The target is the retrovirus-related Pol polyprotein from transposon TNT 1-94.

Target sequence, which may cover only one domain: MKVIFRFQDVVEILNNGVSELETNATEVQKTAYKDQRKKDGKTLFLIHQCVNSDVFEKIIEEETAKGAWEKLKNLYGGDEKLKKVKLQTLMKQYEMLQMKEDESIDAYFSRIVTLTNQKKACGESVTDLQKIEKVLRSLTLDFDYIVVTIEESKTLSKMKLEELQVSLEAHEMRLKQRNSEREKVAEQALQSRFSKKAGKEKSKQRKNLASDEVKQEH

Starting minibinder, 69 residues: SSFIAEMNLEVLRENGEEMAGLVLLILLNFLDFRDEDSIRLLIEVIQAIDEGDVEKMVEAIQEYIEKNQ

All structures and effects on binding here are a model's predictions, presumably reasonable but never measured.

## Variant 1: L25Y/F33P

With L25Y/F33P in place, predicted binding was far stronger than for the starting design. In the binder's first helix, Leu25 had rested against target Phe7, Val10, Val11 and Trp69. Tyr25 kept those partners, reached target Leu14 and formed a hydrogen bond with target Asn15. Tyrosine plausibly suits this patch because its ring covers nonpolar surface while its hydroxyl meets a polar neighbor.

In a binder loop, Phe33 had made no lasting contact, and Pro33 only grazed target Lys86. The contacts point to the tyrosine, though proline may have helped by stiffening the loop. Both mutations were carried forward into the baseline, the best design so far.

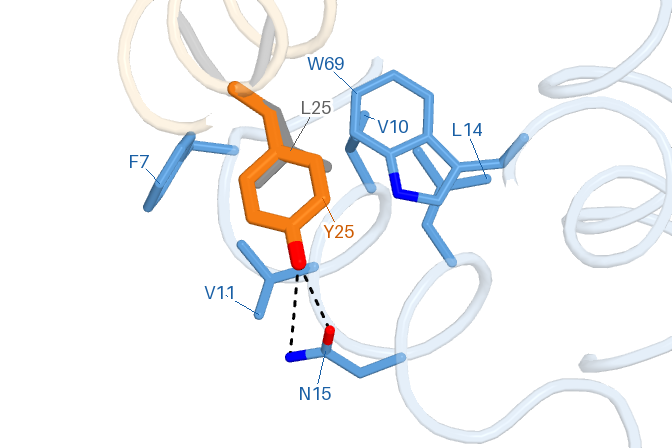
L25Y with the old binder laid onto the new pose, showing the old side chain in gray, the new one in orange, and target Phe7, Val10, Val11, Leu14, Asn15 and Trp69 in blue. Here and below, any dashes link polar atoms that lie close in one sampled model; the text goes by what most predictions agree on, which may be fewer bonds.

## Variant 2: F30N/R34E

The predicted consequence of F30N/R34E for complex formation was a large loss. Phe30, at the end of the binder's first helix, had nestled among target Trp69, Leu72, Lys73, Tyr76 and Gly77, while binder Arg34 had no regular partner. The variant could not be placed confidently on the target. A small, polar asparagine is probably a poor substitute for a phenyl ring in such aromatic surroundings, although the charge reversal at position 34 may also have mattered.

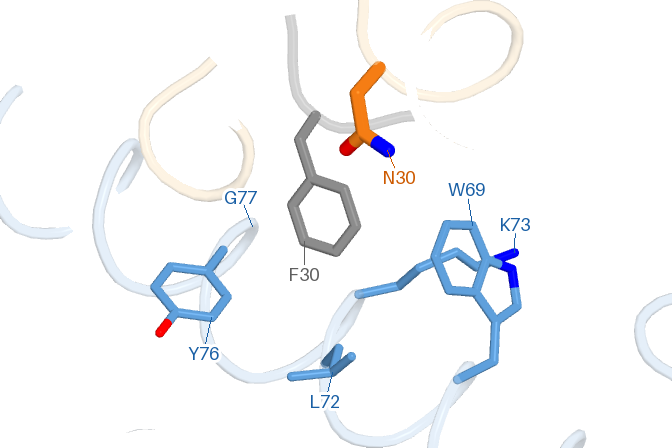
F30N beside target Trp69, Leu72, Lys73, Tyr76 and Gly77.

## Variant 3: E14Q/G21D/F30N

Given E14Q/G21D/F30N, modelled binding dropped sharply below the baseline, and no reliable complex emerged. Binder Glu14 had made no consistent contact, and Gly21 had only brushed target Phe7 and Val10. Losing the Phe30 ring was again a likely cause, but an aspartate at position 21 would also put a charge next to nonpolar side chains.

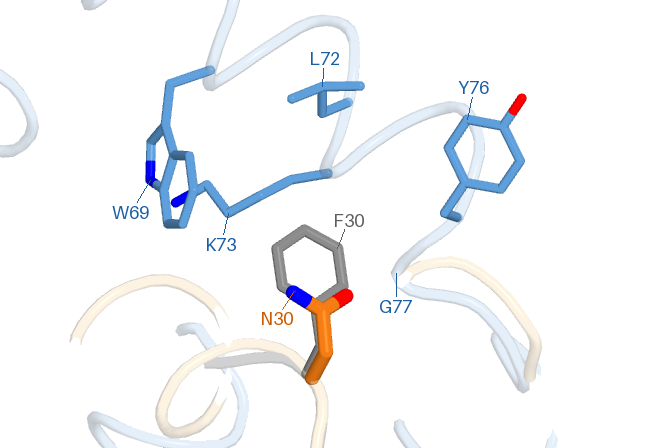
F30N with the variant laid onto the earlier pose, near target Trp69, Leu72, Lys73 and Tyr76.

## Variant 4: G21M/Y25D/R34F

For G21M/Y25D/R34F, the prediction was that binding worsened greatly. With no trustworthy pose, the explanation has to come from the old contacts. Binder Tyr25 had covered the hydrophobic patch around target Phe7 and Trp69, where a short, charged aspartate would be costly to bury. Met21 might also have crowded the spot where glycine approached the target, whereas position 34 had been outside the interface.

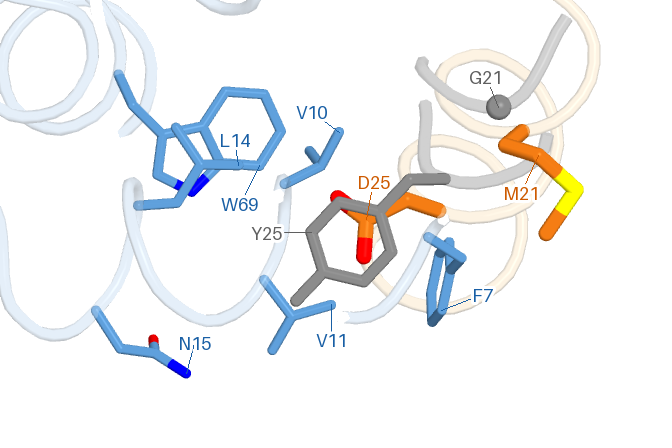
Y25D and G21M with target Phe7, Val10, Val11, Leu14, Asn15 and Trp69.

## Variant 5: E18D/G21E/N29Q

With E18D/G21E/N29Q, computed binding was weaker than for the baseline. Binder Glu18 had formed a salt bridge with target Lys42 and leaned on Leu46. Asp18, shorter by one carbon, held neither contact. Binder Glu21 now lay against target Phe7, and Gln29 met target Trp69 just as Asn29 had.

The binder also shifted, bringing its Leu22 against target Cys50. The lost salt bridge is a reasonable suspect, since keeping a charge does little if the side chain no longer reaches its partner.

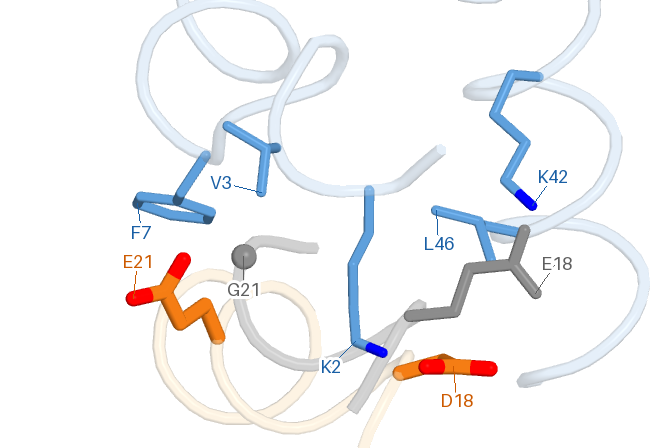
E18D and G21E with target Lys2, Val3, Phe7, Lys42 and Leu46.

## Variant 6: M19A/F30N/V58I

M19A/F30N/V58I brought a large loss in predicted binding, leaving the binder's placement uncertain. Its Met19 had lain across target Leu46, Gln49 and Cys50, a span that alanine could hardly cover. Val58, in the binder's third helix, had no steady contact. Every variant containing F30N fared badly, which implicates that mutation even though it was never tested alone.

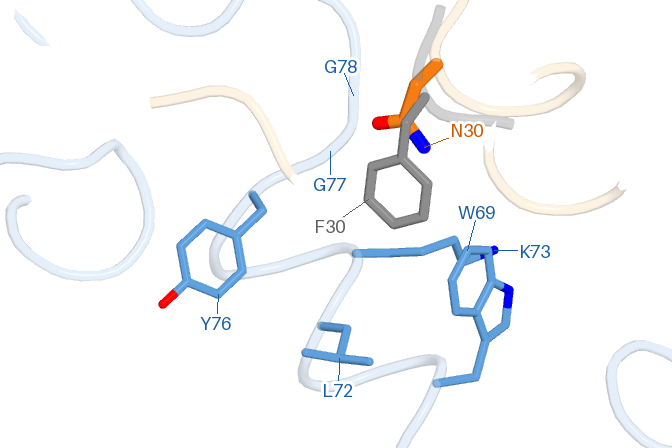
F30N among target Trp69, Leu72, Lys73, Tyr76, Gly77 and Gly78.

## Variant 7: L22I/L24F

Expected binding, given L22I/L24F, fell steeply. Binder Leu22 had contacted target Leu46 and Ile47, whereas Ile22 met Val10, Ile47 and Cys50. Binder Phe24 kept the old leucine's contact with target Phe7 and added Gln118. Meanwhile, binder Glu18 lost its hold on target Leu46.

These modest changes do not readily explain so large a drop. Poorer coverage of target Leu46 may have contributed, as may isoleucine's branching near the backbone, which suits a helix less well than leucine's shape.

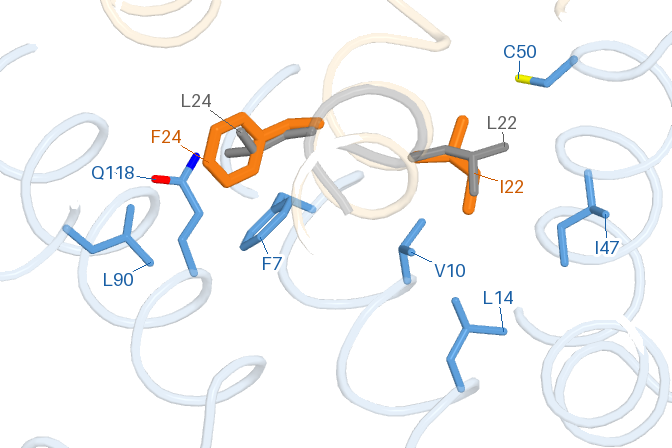
L22I and L24F with the old binder laid onto the new pose, near target Phe7, Val10, Ile47, Cys50 and Gln118.

## Variant 8: F3I/N8M/L28W

Under F3I/N8M/L28W, modelled binding became much worse, and no dependable pose was found. In the binder's opening loop, Phe3 had sat against target Val51, Leu72 and Tyr76, and Asn8 had made a backbone-to-backbone hydrogen bond with target Cys50. In the helix, binder Leu28 had touched target Phe7. Removing a ring, altering the loop's shape or introducing a bulky tryptophan could each have spoiled the fit.

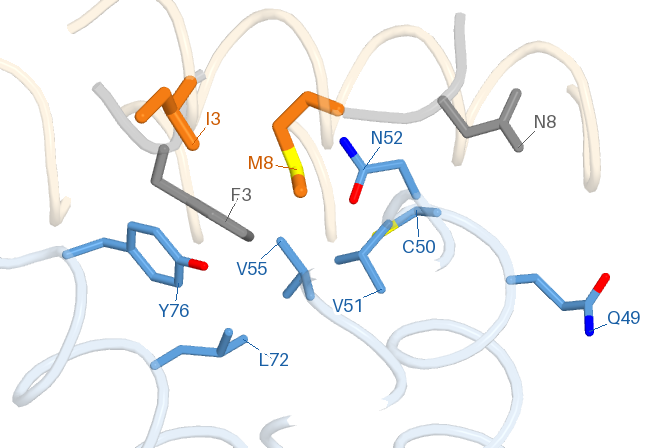
F3I and N8M with the variant laid onto the earlier pose, near target Cys50, Val51, Leu72 and Tyr76.

## Variant 9: F3E/E6K/Y25L

With F3E/E6K/Y25L in place, predicted binding was far weaker than for the baseline, with no convincing arrangement of the chains. Glu3 put a charge where the binder's Phe3 had met target Val51, Leu72 and Tyr76. Leu25 gave up the hydroxyl that had bonded to target Asn15. Binder Glu6 had touched target Val55 and paired with the backbone of Asn52, which lysine could in principle also do, so the other two mutations are easier to suspect.

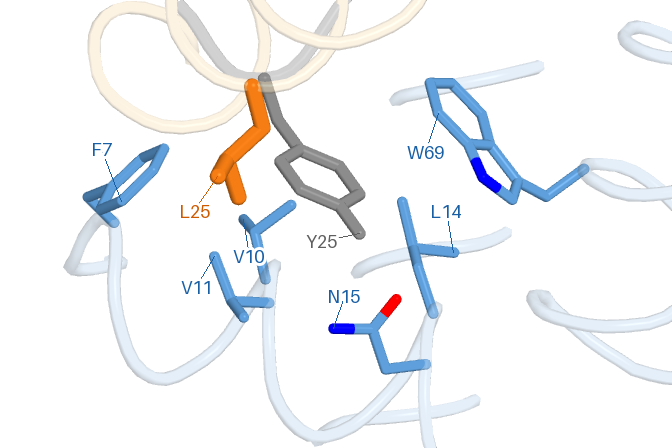
Y25L with the variant laid onto the earlier pose, near target Phe7, Leu14, Asn15 and Trp69.

## Variant 10: L28M/F30A

The computed effect of L28M/F30A was a large loss of binding, again without a credible pose. Methionine was a fairly mild replacement for binder Leu28 beside target Phe7. Alanine, however, removed the whole ring that had lain among target Trp69, Leu72 and Tyr76. Together with the asparagine variants, this suggests that binder position 30 needs bulk as well as nonpolar character.

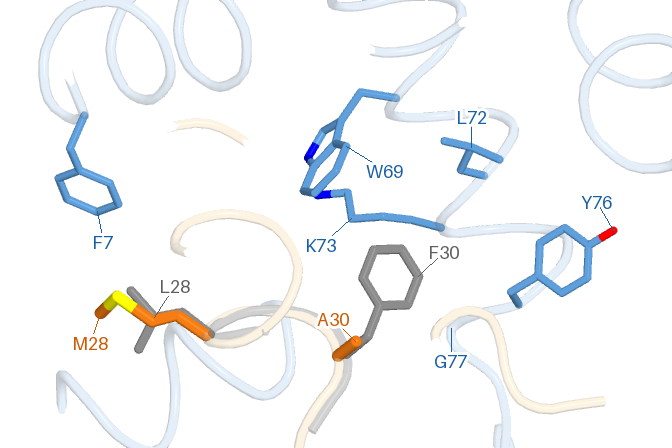
F30A and L28M with the variant laid onto the earlier pose, near target Phe7, Trp69, Leu72 and Tyr76.

## Variant 11: V11S/E18Y/Y25Q

Given V11S/E18Y/Y25Q, predicted binding dropped. Binder Val11 had rested on target Gln49, and Ser11 hydrogen-bonded to that residue's backbone instead. Binder Tyr18 gave up the salt bridge to target Lys42 and only skimmed Met1, Lys2, Phe5 and Leu46. Binder Gln25 kept target Val11, Leu14 and Trp69 but lost Phe7, Val10 and the bond to Asn15.

The pose shifted, bringing binder Ala20 onto target Phe7 and binder Leu22 and Ile26 onto target Cys50. These additions apparently did not make up for what was lost.

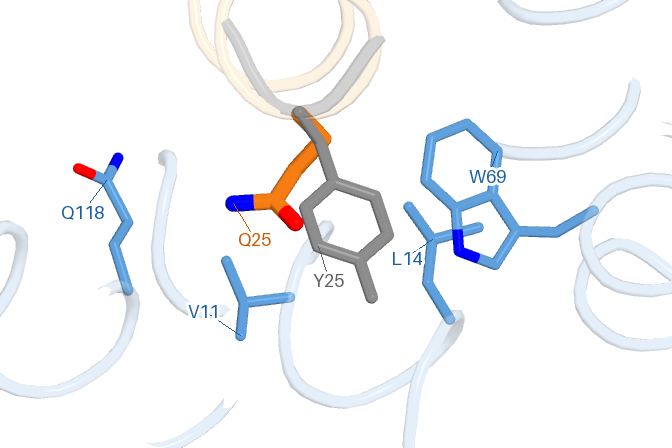
Y25Q with the old binder laid onto the new pose, near target Val11, Leu14, Trp69 and Gln118.

## Variant 12: G21D/Y25L

For G21D/Y25L, computed binding worsened severely, and the binder could not be positioned with confidence. Returning to leucine presumably sacrificed the reach of binder Tyr25 to target Leu14 and Asn15. Yet the starting design had formed an interface with Leu25, so Asp21 may have added a penalty of its own beside target Phe7 and Val10.

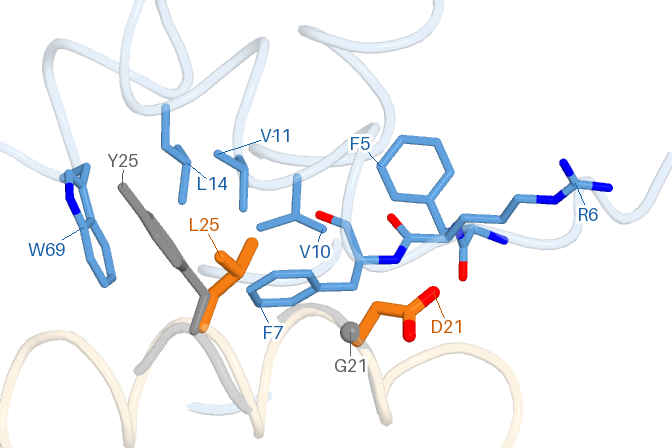
Y25L and G21D with the variant laid onto the earlier pose, near target Phe7, Val10, Val11, Leu14 and Trp69.

## Variant 13: M7F/I26M

With M7F/I26M, predicted binding was stronger than for the baseline. In the binder's opening loop, Phe7 only grazed target Cys50, as Met7 had. The visible change was in the helix, where binder Ile26 had contacted just target Trp69 and Met26 extended to Ile47 and Cys50 as well.

A longer, flexible side chain seems well suited to bridging these two target helices, though the mutations were not tested separately. Both joined the baseline.

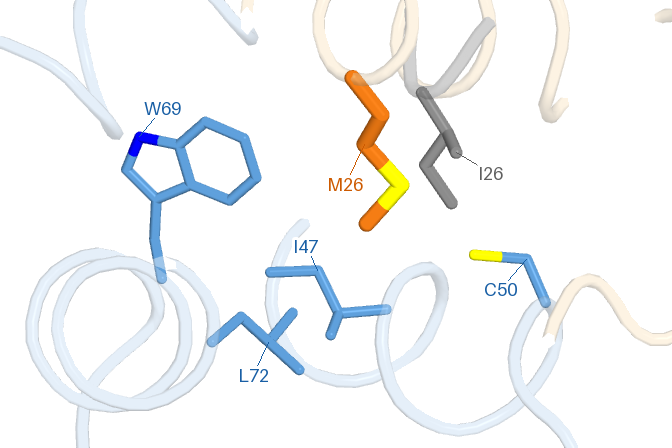
I26M with target Ile47, Cys50, Trp69 and Leu72.

## Variant 14: V11L/Y25H/D32E

V11L/Y25H/D32E produced a large predicted loss against the updated baseline and gave no reliable complex. Histidine kept a ring at binder position 25, but it is smaller and more polar than tyrosine, and may be unable to cover target Phe7 and Trp69 while reaching Asn15. Binder Leu11 also added bulk where valine had met target Gln49. Binder Asp32 had had no regular partner to lose.

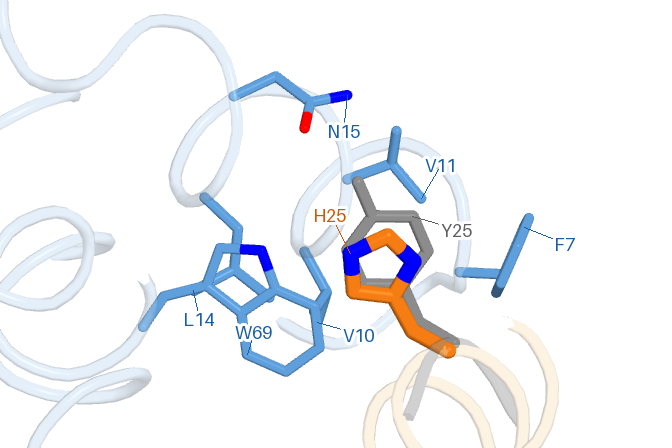
Y25H with target Phe7, Val10, Val11, Leu14, Asn15 and Trp69.

## Variant 15: A5T/R34L

Modelled binding, given A5T/R34L, stayed about level. Binder Thr5 brushed target Asn52 just as alanine had, and neither arginine nor leucine at position 34 engaged the target consistently. These loop positions seemed to tolerate the changes, and the baseline was kept.

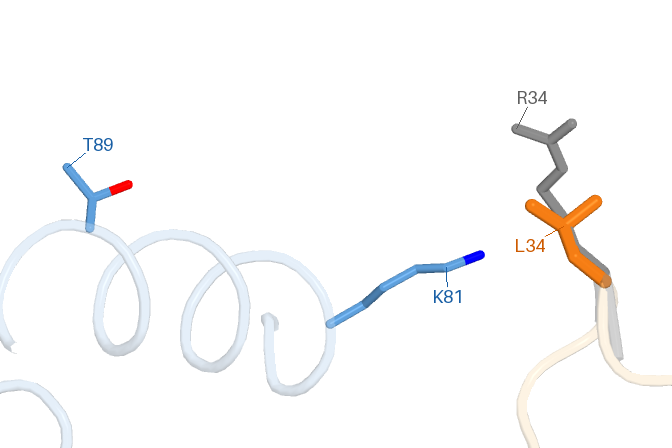
R34L with target Lys81 and Thr89.

## Variant 16: R34K/I43L

For R34K/I43L, the prediction was that binding held roughly steady. Both swaps were conservative, one in a binder loop and one in its second helix, and neither position made lasting contact with the target before or after. Neither mutation was carried forward.

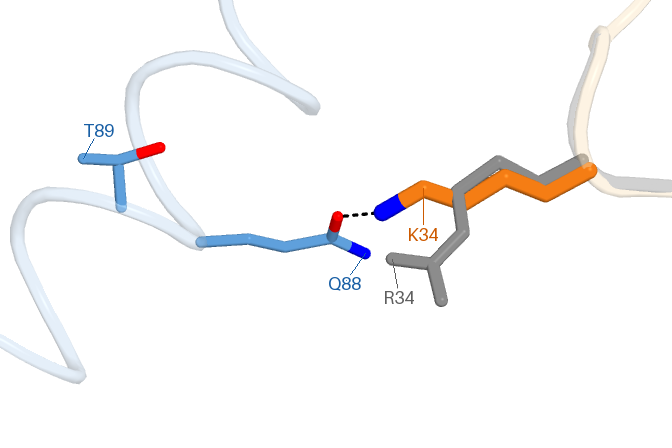
R34K with target Gln88 and Thr89.

## Variant 17: N15K/L31I/I46S

With N15K/L31I/I46S in place, computed binding was stronger than for the baseline. Binder Asn15 had lacked a steady partner, while Lys15 lightly touched target Phe45 and Gln49. Binder Ile31 lost leucine's glancing contact with target Lys86, and position 46 in the binder's second helix remained outside the interface.

Elsewhere, binder Phe7 gained a backbone hydrogen bond to target Asn52. A better-seated opening loop may have helped, but the contacts do not show which mutation was responsible. All three were kept.

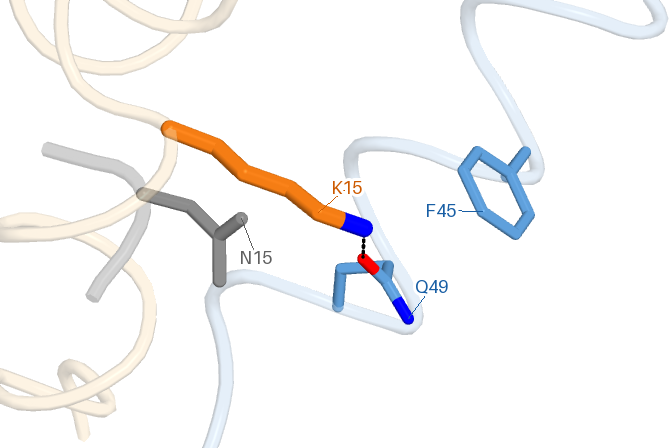
N15K with target Phe45 and Gln49.

## The resulting design and what the target favors

Variant 17 was the best design overall, with predicted binding far stronger than at the start and a confidently modelled interface. It carried M7F/N15K/L25Y/I26M/L31I/F33P/I46S.

Final sequence: SSFIAEFNLEVLREKGEEMAGLVLYMLLNFIDPRDEDSIRLLIEVSQAIDEGDVEKMVEAIQEYIEKNQ

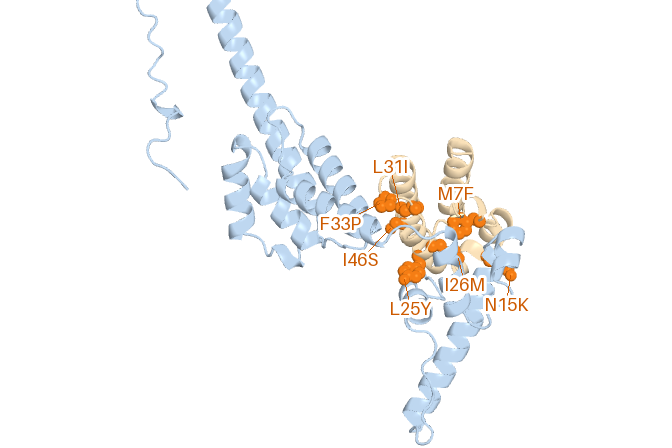
The whole final complex, with the target in pale blue, the binder in pale orange and the side chains that differ from the start as orange spheres.

The predictions favor a binder helix that lays large hydrophobic side chains around target Trp69, although every variant combined mutations, so individual preferences remain inferences. On the binder, that means tyrosine at 25 to cover the patch around target Phe7 and bond to Asn15, methionine at 26 to reach target Ile47 and Cys50, and phenylalanine at 30 against target Leu72 and Tyr76. Binder Met19 and the leucines at 22, 24 and 28 complete this face, and glutamate at 18 has the length and charge to pair with target Lys42.

The binder's opening loop provides a second hold, with Phe3 against target Val51 and Tyr76, and backbone hydrogen bonds from positions 6 to 8 to target Asn52 and Cys50. Binder positions 5, 34 and 43 appear more forgiving. The predictions argue against shrinking the side chains at 25 or 30, giving up the ring at 3 or the salt bridge at 18, and replacing Gly21 with something acidic or bulky. Even hydrophobic swaps at 22 and 24 call for care, because this surface appears to select for shape as well as chemistry.